Researcher: The target is an ATP-binding protein from Alcaligenaceae.

Target sequence: MPDSHDTLALPADLGAIPLALQWIEDLAERLGWPPRVTFGLTLSLDEALTNVVTYAFDPPGPGTPAITVSCQADDTRVKIELRDNGRPYDPTAGNPPSLVACLDEAQVGGHGVRLMRHYLDTLDYQHQDGWNCLTLVMTIA

Starting binder sequence: NSIVERIDRIEFDEEGVREVVKAIIRFGEETGDLEAKKALAIRFVRALIANVKDPRKRKRLENELTVLEEDEEGLEEHLVMGEKIYLR

Backbone model:
Amino acid sequence: MPDSHDTLALPADLGAIPLALQWIEDLAERLGWPPRVTFGLTLSLDEALTNVVTYAFDPPGPGTPAITVSCQADDTRVKIELRDNGRPYDPTAGNPPSLVACLDEAQVGGHGVRLMRHYLDTLDYQHQDGWNCLTLVMTIA
Amino acid sequence: NSIVERIDRIEFDEEGVREVVKAIIRFGEETGDLEAKKALAIRFVRALIANVKDPRKRKRLENELTVLEEDEEGLEEHLVMGEKIYLR
Repeated sequence: MPDSHDTLALPADLGAIPLALQWIEDLAERLGWPPRVTFGLTLSLDEALTNVVTYAFDPPGPGTPAITVSCQADDTRVKIELRDNGRPYDPTAGNPPSLVACLDEAQVGGHGVRLMRHYLDTLDYQHQDGWNCLTLVMTIA
Repeated sequence: NSIVERIDRIEFDEEGVREVVKAIIRFGEETGDLEAKKALAIRFVRALIANVKDPRKRKRLENELTVLEEDEEGLEEHLVMGEKIYLR
């Protein structure tokens, strides 16, 4: 089966999130991903991208903020790469707070990191040449 | 007995949805009954699906429901995610 490859440039603000989710949902429909893969990747991208737009550009860096997301998929795997040129920042690092405390405090983000680690086969962060790159992989079985 | 009624009578604003999520989590903690907790989580997500207007939110919730029906891990995280999808 030939590989599928697609890339999307995103605004460096909260508007990125609905664009990225529409993009990955369109890929999921076109490529026929099972619901588990679609759910795992959309929740992961939602969580990671929310953290990137909230934290990676504060303080702002010297260049124009840029975010890209790319997908490489075949009939066995989907690989998503989320890249930004913000400060070195791993959007999946740290321990999530207690679920009860989060509900009482009306927290945004953080809760999905536990699900990301549950569903993803690979969750890998690197910073190289001024870019953060978060790699998300799920198996299509 | 009232937790099923609370799910069936959710007020679909932030406070109402959140209070139902908290109630299901507390039920699981107090009873230790994972099967009942899973059934309540499924009922909750179905209620969100029935009331949501945005078709993209509905599709995300439907995918979550499928995963919930197949998996018992992360029930509390699923409840919070369903709330987040619906309200956002």

Modeller: All structures and outcomes here are computed predictions, with no experimental confirmation.

Researcher: Does the variant with N63->D, M81->W and L87->N weaken or strengthen the binder's association with the target?

Modeller: It strengthens the predicted association greatly and becomes the incumbent, the design we build on. In binder helix 5, M81 touches target L43, whereas W81 spreads across target F39, T42, L43 and D46. Binder position 63 stays against target P35, and 87 makes no lasting contact. Binder R60 also moves from target D46 to L21 and E25. The broad indole plausibly buries more hydrophobic surface, though its effect is not isolated.

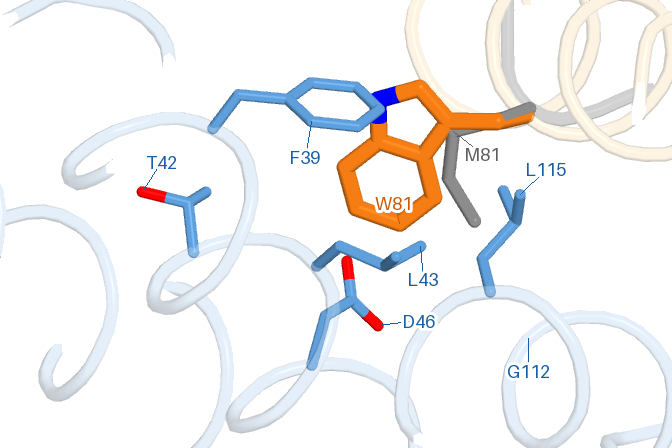
M81->W beside target F39, T42, L43 and D46, with the old side chain gray, the new one orange and target residues blue. The close-ups each come from a single predicted structure, whose polar contacts are dashed; a bond that most other predictions lack is treated as absent in the text.

Researcher: Say what R46->E does to the interaction with the target.

Modeller: Nothing notable; the modelled interaction holds. Neither side chain at this site in binder helix 3 makes steady contact with the target, which probably explains why reversing the charge is tolerated. The incumbent keeps R46.

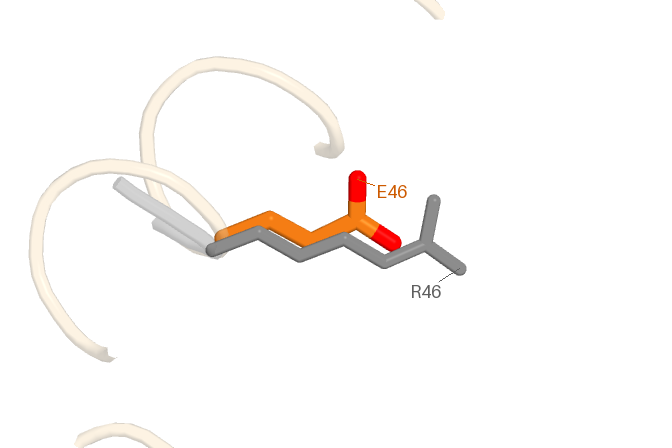
R46->E, with no target residue near enough to draw.

Researcher: Would you expect R60->K, V67->I and E76->K to help the binder engage?

Modeller: No, they are expected to hinder it severely, so the incumbent stays. In binder helix 4, R60 forms a salt bridge with target E25, and V67 nestles among target R36, F39 and Y119. In helix 5, E76 touches target L99. The variant cannot be placed reliably, so its contacts are unknown. Isoleucine might crowd the valine's site, but either lysine could also be responsible.

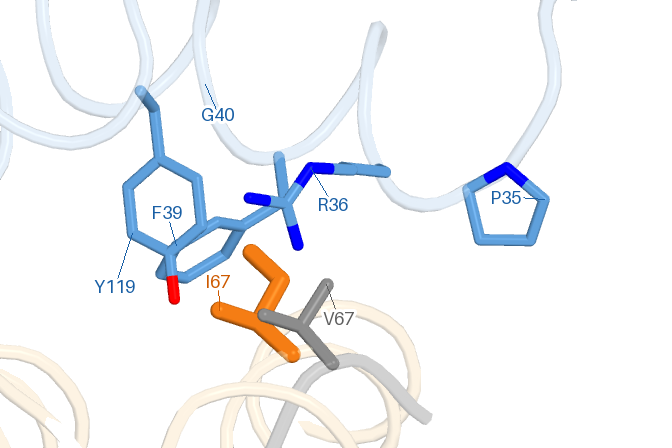
V67->I overlaid on the incumbent's pose, near target R36, F39 and Y119.

Researcher: Relative to the incumbent, would E64->W be expected to raise or lower binding?

Modeller: Lower it, by the prediction, so it is dropped. Both side chains rest on target F39 from binder helix 4. Elsewhere, binder I25 leaves target V100 and binder D71 loses a hydrogen bond to target Y119, although other contacts form, including binder W81 with target L115. The bulky ring may shift how the binder sits.

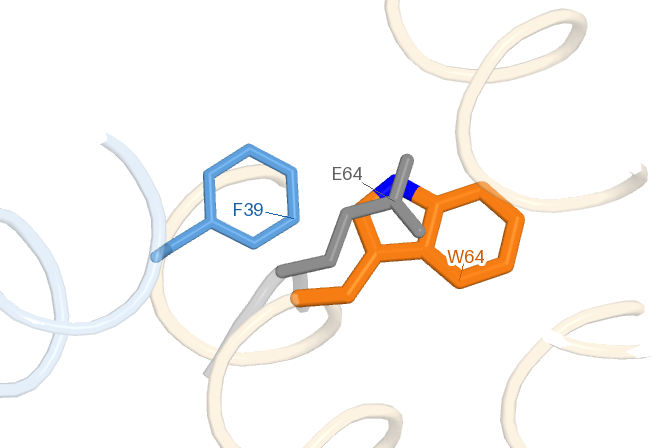
E64->W beside target F39.

Researcher: Do D63->N, V67->S and W81->R together weaken or strengthen the association?

Modeller: They weaken it sharply in the prediction and are discarded. No dependable bound arrangement emerges. Binder position 63 merely returns to its starting residue, while serine and arginine replace hydrophobic side chains that cover target F39. Losing that cover is the likelier cause.

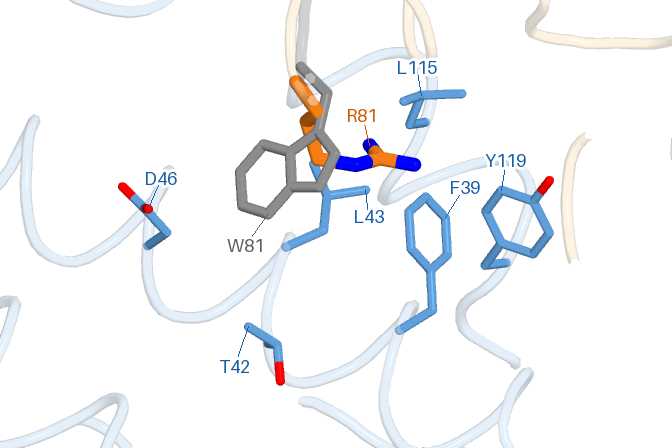
W81->R overlaid on the incumbent's pose, near target F39, L43, D46 and L115.

Researcher: Say what K84->R does to the interaction.

Modeller: The predicted interaction is about the same, and K84 stays. From binder helix 5, either residue forms salt bridges with target D46 and E47. Arginine adds hydrogen bonds to target T50 and H111 without evident benefit, suggesting that the shared positive charge already does the useful work.

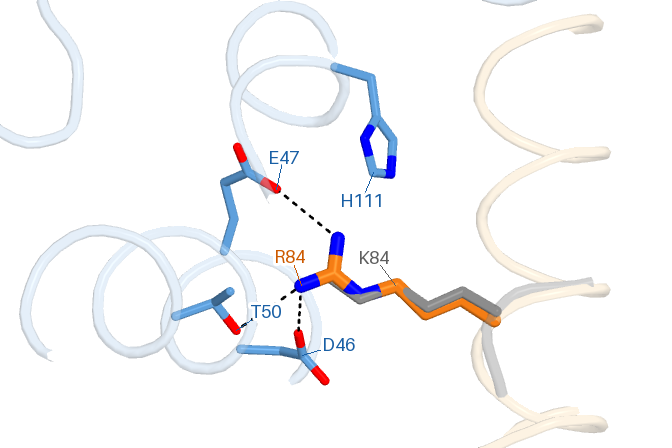
K84->R with target D46, E47, T50 and H111.

Researcher: Would you expect R60->N to help engagement?

Modeller: No, it is predicted to hinder it, so R60 remains. The binder's arginine lies along target L21 and E25 and pairs with the glutamate's charge. Asparagine offers only a hydrogen bond to E25. Both reach and charge seem useful at this point on helix 4.

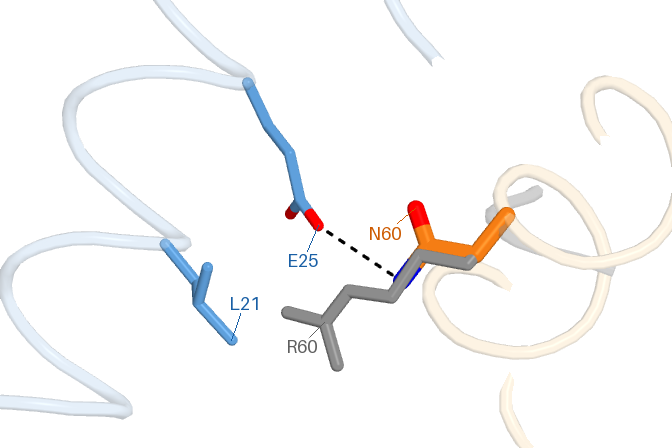
R60->N with target L21 and E25.

Researcher: Would E64->K raise or lower binding relative to the incumbent?

Modeller: It lowers predicted binding and is set aside. Lysine still leans on target F39, while binder I25 loses target V100 and binder V80 picks up target V108. These contacts do not clearly explain the decline, though a positive charge may be unwelcome here.

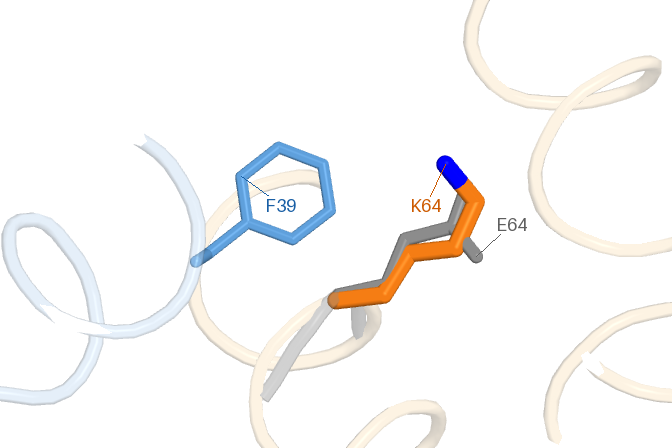
E64->K beside target F39.

Researcher: Does the E73->N variant weaken or strengthen the association?

Modeller: It strengthens the modelled association and becomes the incumbent. This binder loop residue touches target H118 before and after. Nearby, binder H78 gains target L115 and binder W81 gains target G112, while binder K84 loses its salt bridge to target D46. Binder I25 also shifts from target V100 to L99. A shorter, neutral residue may let the loop seat helix 5 more snugly.

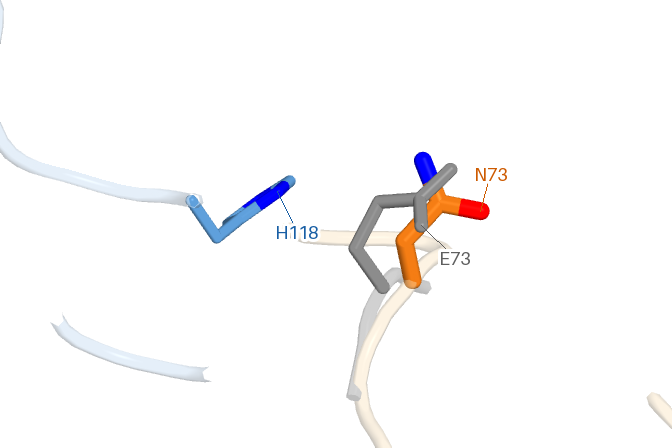
E73->N beside target H118.

Researcher: Say what R56->A, W81->Q and R88->E do to the interaction.

Modeller: They loosen the predicted interaction drastically, and none is kept. The variant has no trustworthy placement, but the incumbent shows what is at stake. Alanine cannot make binder R56's salt bridge to target E25, and glutamine lacks W81's broad ring. Binder R88 pairs with target D46, so glutamate there could turn attraction into repulsion. Any of these may contribute.

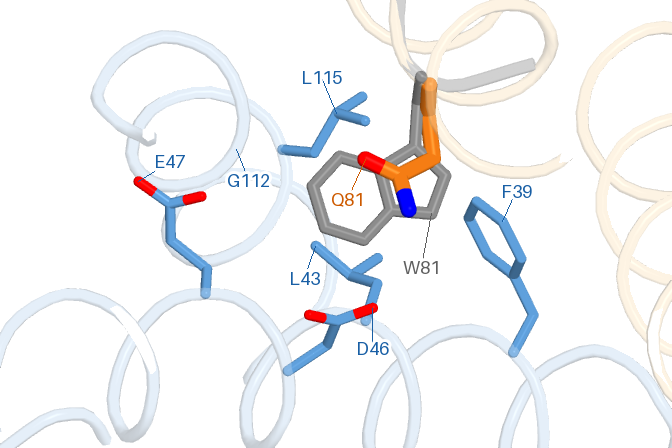
W81->Q overlaid on the incumbent's pose, near target F39, L43, G112 and L115.

Researcher: Would you expect T66->K, D71->V and W81->K to help?

Modeller: No, predicted engagement is far poorer, and the incumbent stands. Its T66 touches target P35, its loop residue D71 hydrogen-bonds to target H118, and its W81 covers target F39, L43 and L115. The variant's contacts are too uncertain to read. Lysine at 81 might seem suited to nearby target D46 and E47, but burying a charge in that hydrophobic patch is probably costly. The other substitutions may share the blame.

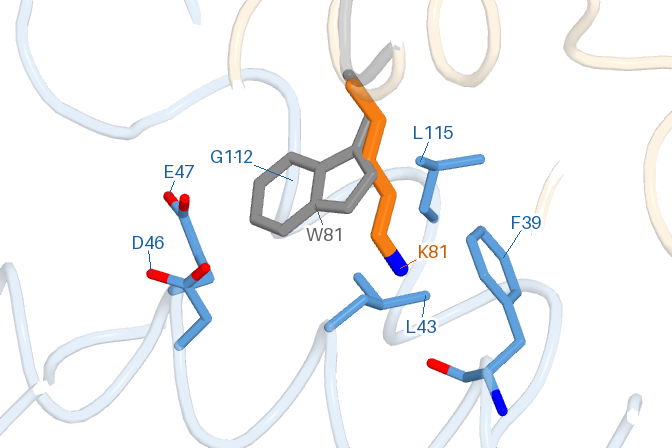
W81->K overlaid on the incumbent's pose, near target F39, L43, D46, E47 and L115.

Researcher: Would I25->R, R56->N and D71->G be expected to raise or lower binding?

Modeller: Computed binding falls a long way, so all are rejected. The binder finds no convincing position. Arginine puts a charge where I25, in binder helix 2, meets target L99. Asparagine removes the charge facing target E25, and glycine removes the side chain at the binder's link to target H118. Their effects cannot be separated.

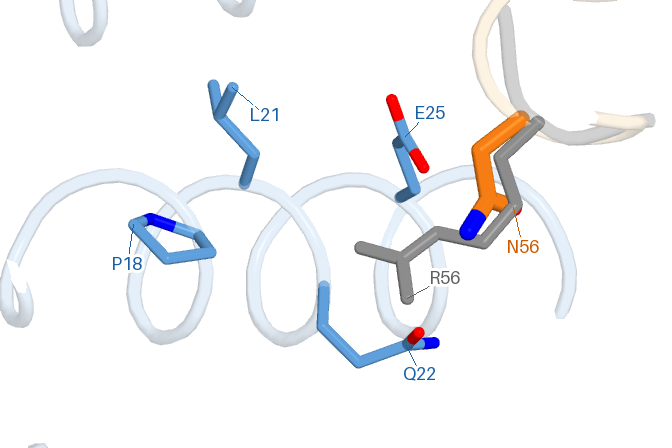
R56->N overlaid on the incumbent's pose, near target L21, Q22 and E25.

Researcher: Does E72->G weaken or strengthen the association?

Modeller: It weakens the predicted association, so E72 stays. Neither residue has a lasting target contact, yet binder H78 loses its packing against target L115 and Y119, and binder W81 loses target G112. Glycine may make the loop too flexible to position helix 5 well.

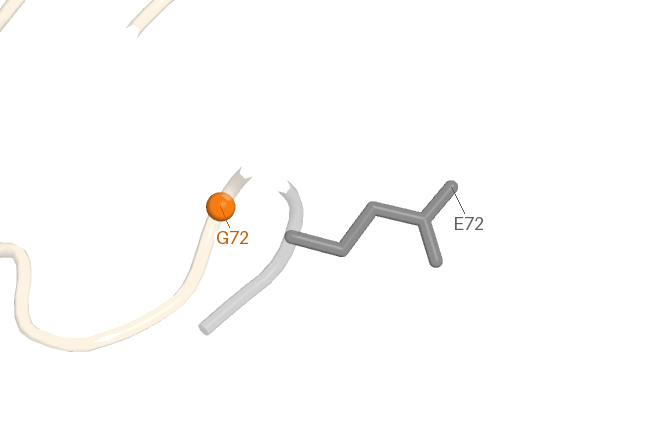
E72->G, with no target residue close enough to show.

Researcher: Say what N73->R does to the interaction.

Modeller: It loosens the modelled interaction greatly, and N73 is retained. The asparagine sits against target H118, but the arginine variant gives no reliable complex to inspect. Since asparagine also outperforms glutamate, this loop site may disfavor long, charged side chains of either sign.

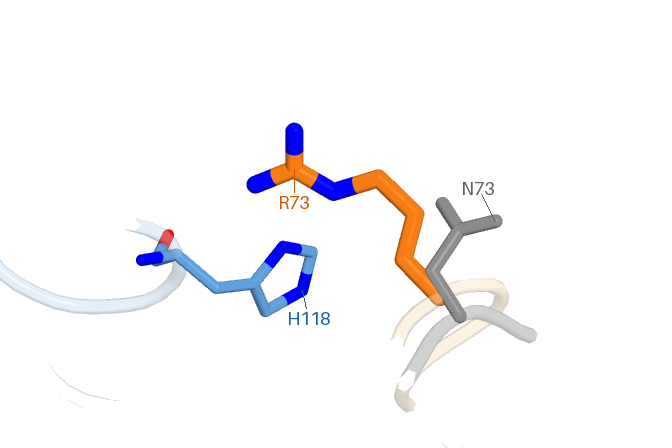
N73->R overlaid on the incumbent's pose, beside target H118.

Researcher: Would you expect D63->S, E64->N and D71->H to help the binder engage?

Modeller: No, they are predicted to hinder it badly and are not adopted. Binder N64 keeps the contact with target F39, but S63 only grazes target P35 and F39. Binder H71 just brushes target R36, without the aspartate's hydrogen bond to target H118. Binder E77 and H78 also lose packing against target R114 and L115, respectively. The disturbance seems to spread from helix 4 and the loop into helix 5.

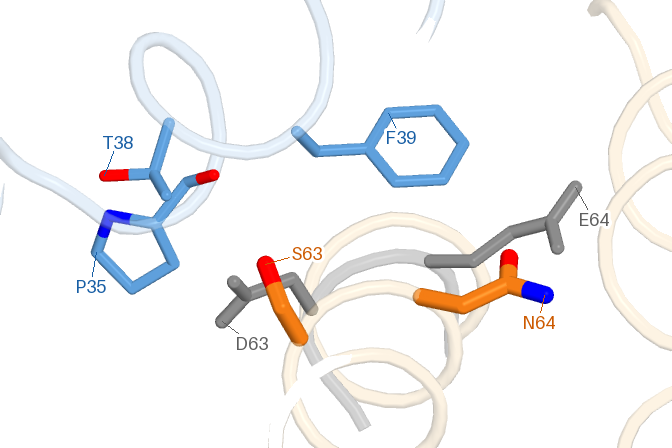
D63->S and E64->N with target P35, T38 and F39.

Researcher: Relative to the incumbent, would K22->M, I25->T and E77->Q raise or lower binding?

Modeller: They lower predicted binding steeply, leaving the incumbent in place. In binder helix 2, K22 touches target L103 and pairs with D104, while I25 touches target L99; neither replacement holds a contact. In helix 5, Q77 lies against target H111 and L115 but lacks E77's salt bridge to target R114. The lost charge pairs are a plausible cause, along with reduced packing.

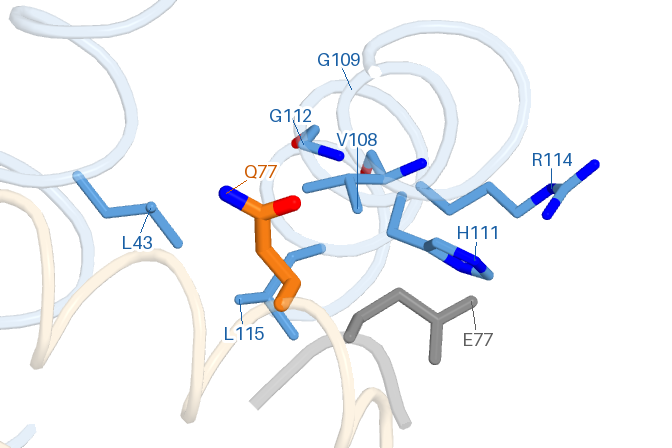
E77->Q with target H111, R114 and L115.

Researcher: Does the E83->M variant weaken or strengthen the association?

Modeller: It does neither in the prediction, so E83 stays. From binder helix 5, methionine settles against target L103, which glutamate only skims. However, binder H78 loses packing against target L115 and Y119, and binder W81 loses target G112. The gains and losses may cancel.

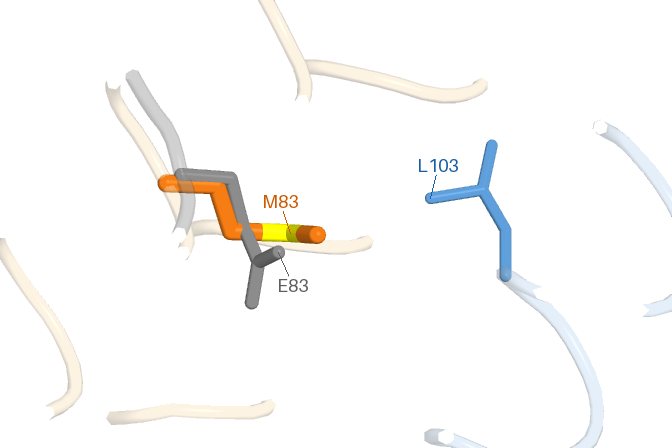
E83->M beside target L103.

Researcher: Say what R6->A, R58->K and E64->L do to the interaction.

Modeller: They tighten the predicted interaction, and all enter the incumbent. Binder positions 6, in helix 1, and 58, in helix 4, have no steady target contact before or after. Binder L64 rests on target F39 as glutamate did, and binder D63 now joins it, though some packing against target L99 and Y119 is lost. Leucine may suit that aromatic ring better than a charged residue or bulky tryptophan, but it is not tested alone.

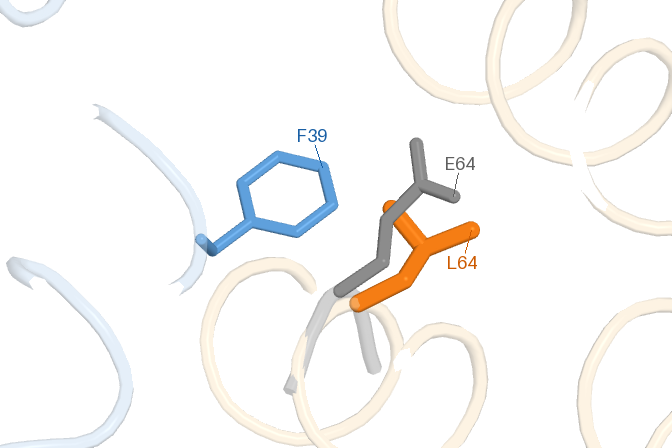
E64->L beside target F39.

Researcher: Which design is best overall?

Modeller: This incumbent, whose predicted binding is far better than the starting binder's. It carries R6->A, R58->K, N63->D, E64->L, E73->N, M81->W and L87->N.

Final binder sequence: NSIVEAIDRIEFDEEGVREVVKAIIRFGEETGDLEAKKALAIRFVRALIANVKDPRKKKRLEDLLTVLEEDENGLEEHLVWGEKIYNR

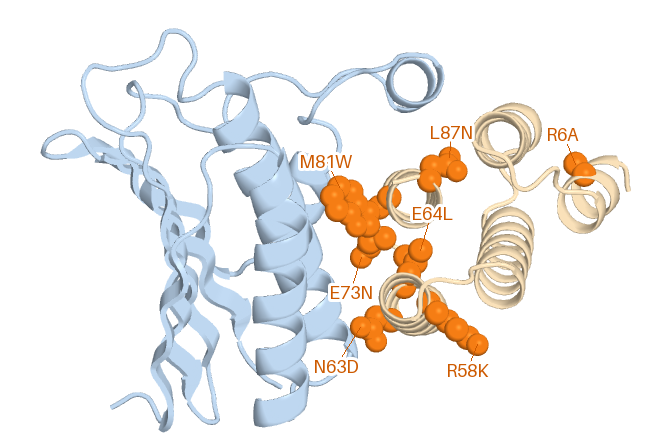
The whole final complex, with the target pale blue, the binder pale orange and side chains that differ from the start as orange spheres.

Researcher: What does this target want from a binder?

Modeller: The predictions favor hydrophobic cover over target F39, L43 and L115. The binder supplies it with a large aromatic at 81 and modest aliphatic residues at 64 and 67, though the support comes largely from combined substitutions. Binder H78 adds packing and a hydrogen bond to target Y119, while binder V21 and V80 meet target L103.

Around that patch, they favor complementary charges. The binder's R56 and R60 pair with target E25, its K84 with E47, its R88 with D46 and its K22 with D104. Its acidic D71 and E77 meet target R36 and R114. In the binder loop, they favor the short, neutral asparagine at 73.

On the binder, they argue against tryptophan or lysine at 64, asparagine at 60, glycine at 72 and arginine at 73. Every variant with a polar or charged replacement for W81 also fares far worse, always alongside other substitutions. Extra contacts alone, as with R84 or M83, bring no predicted gain.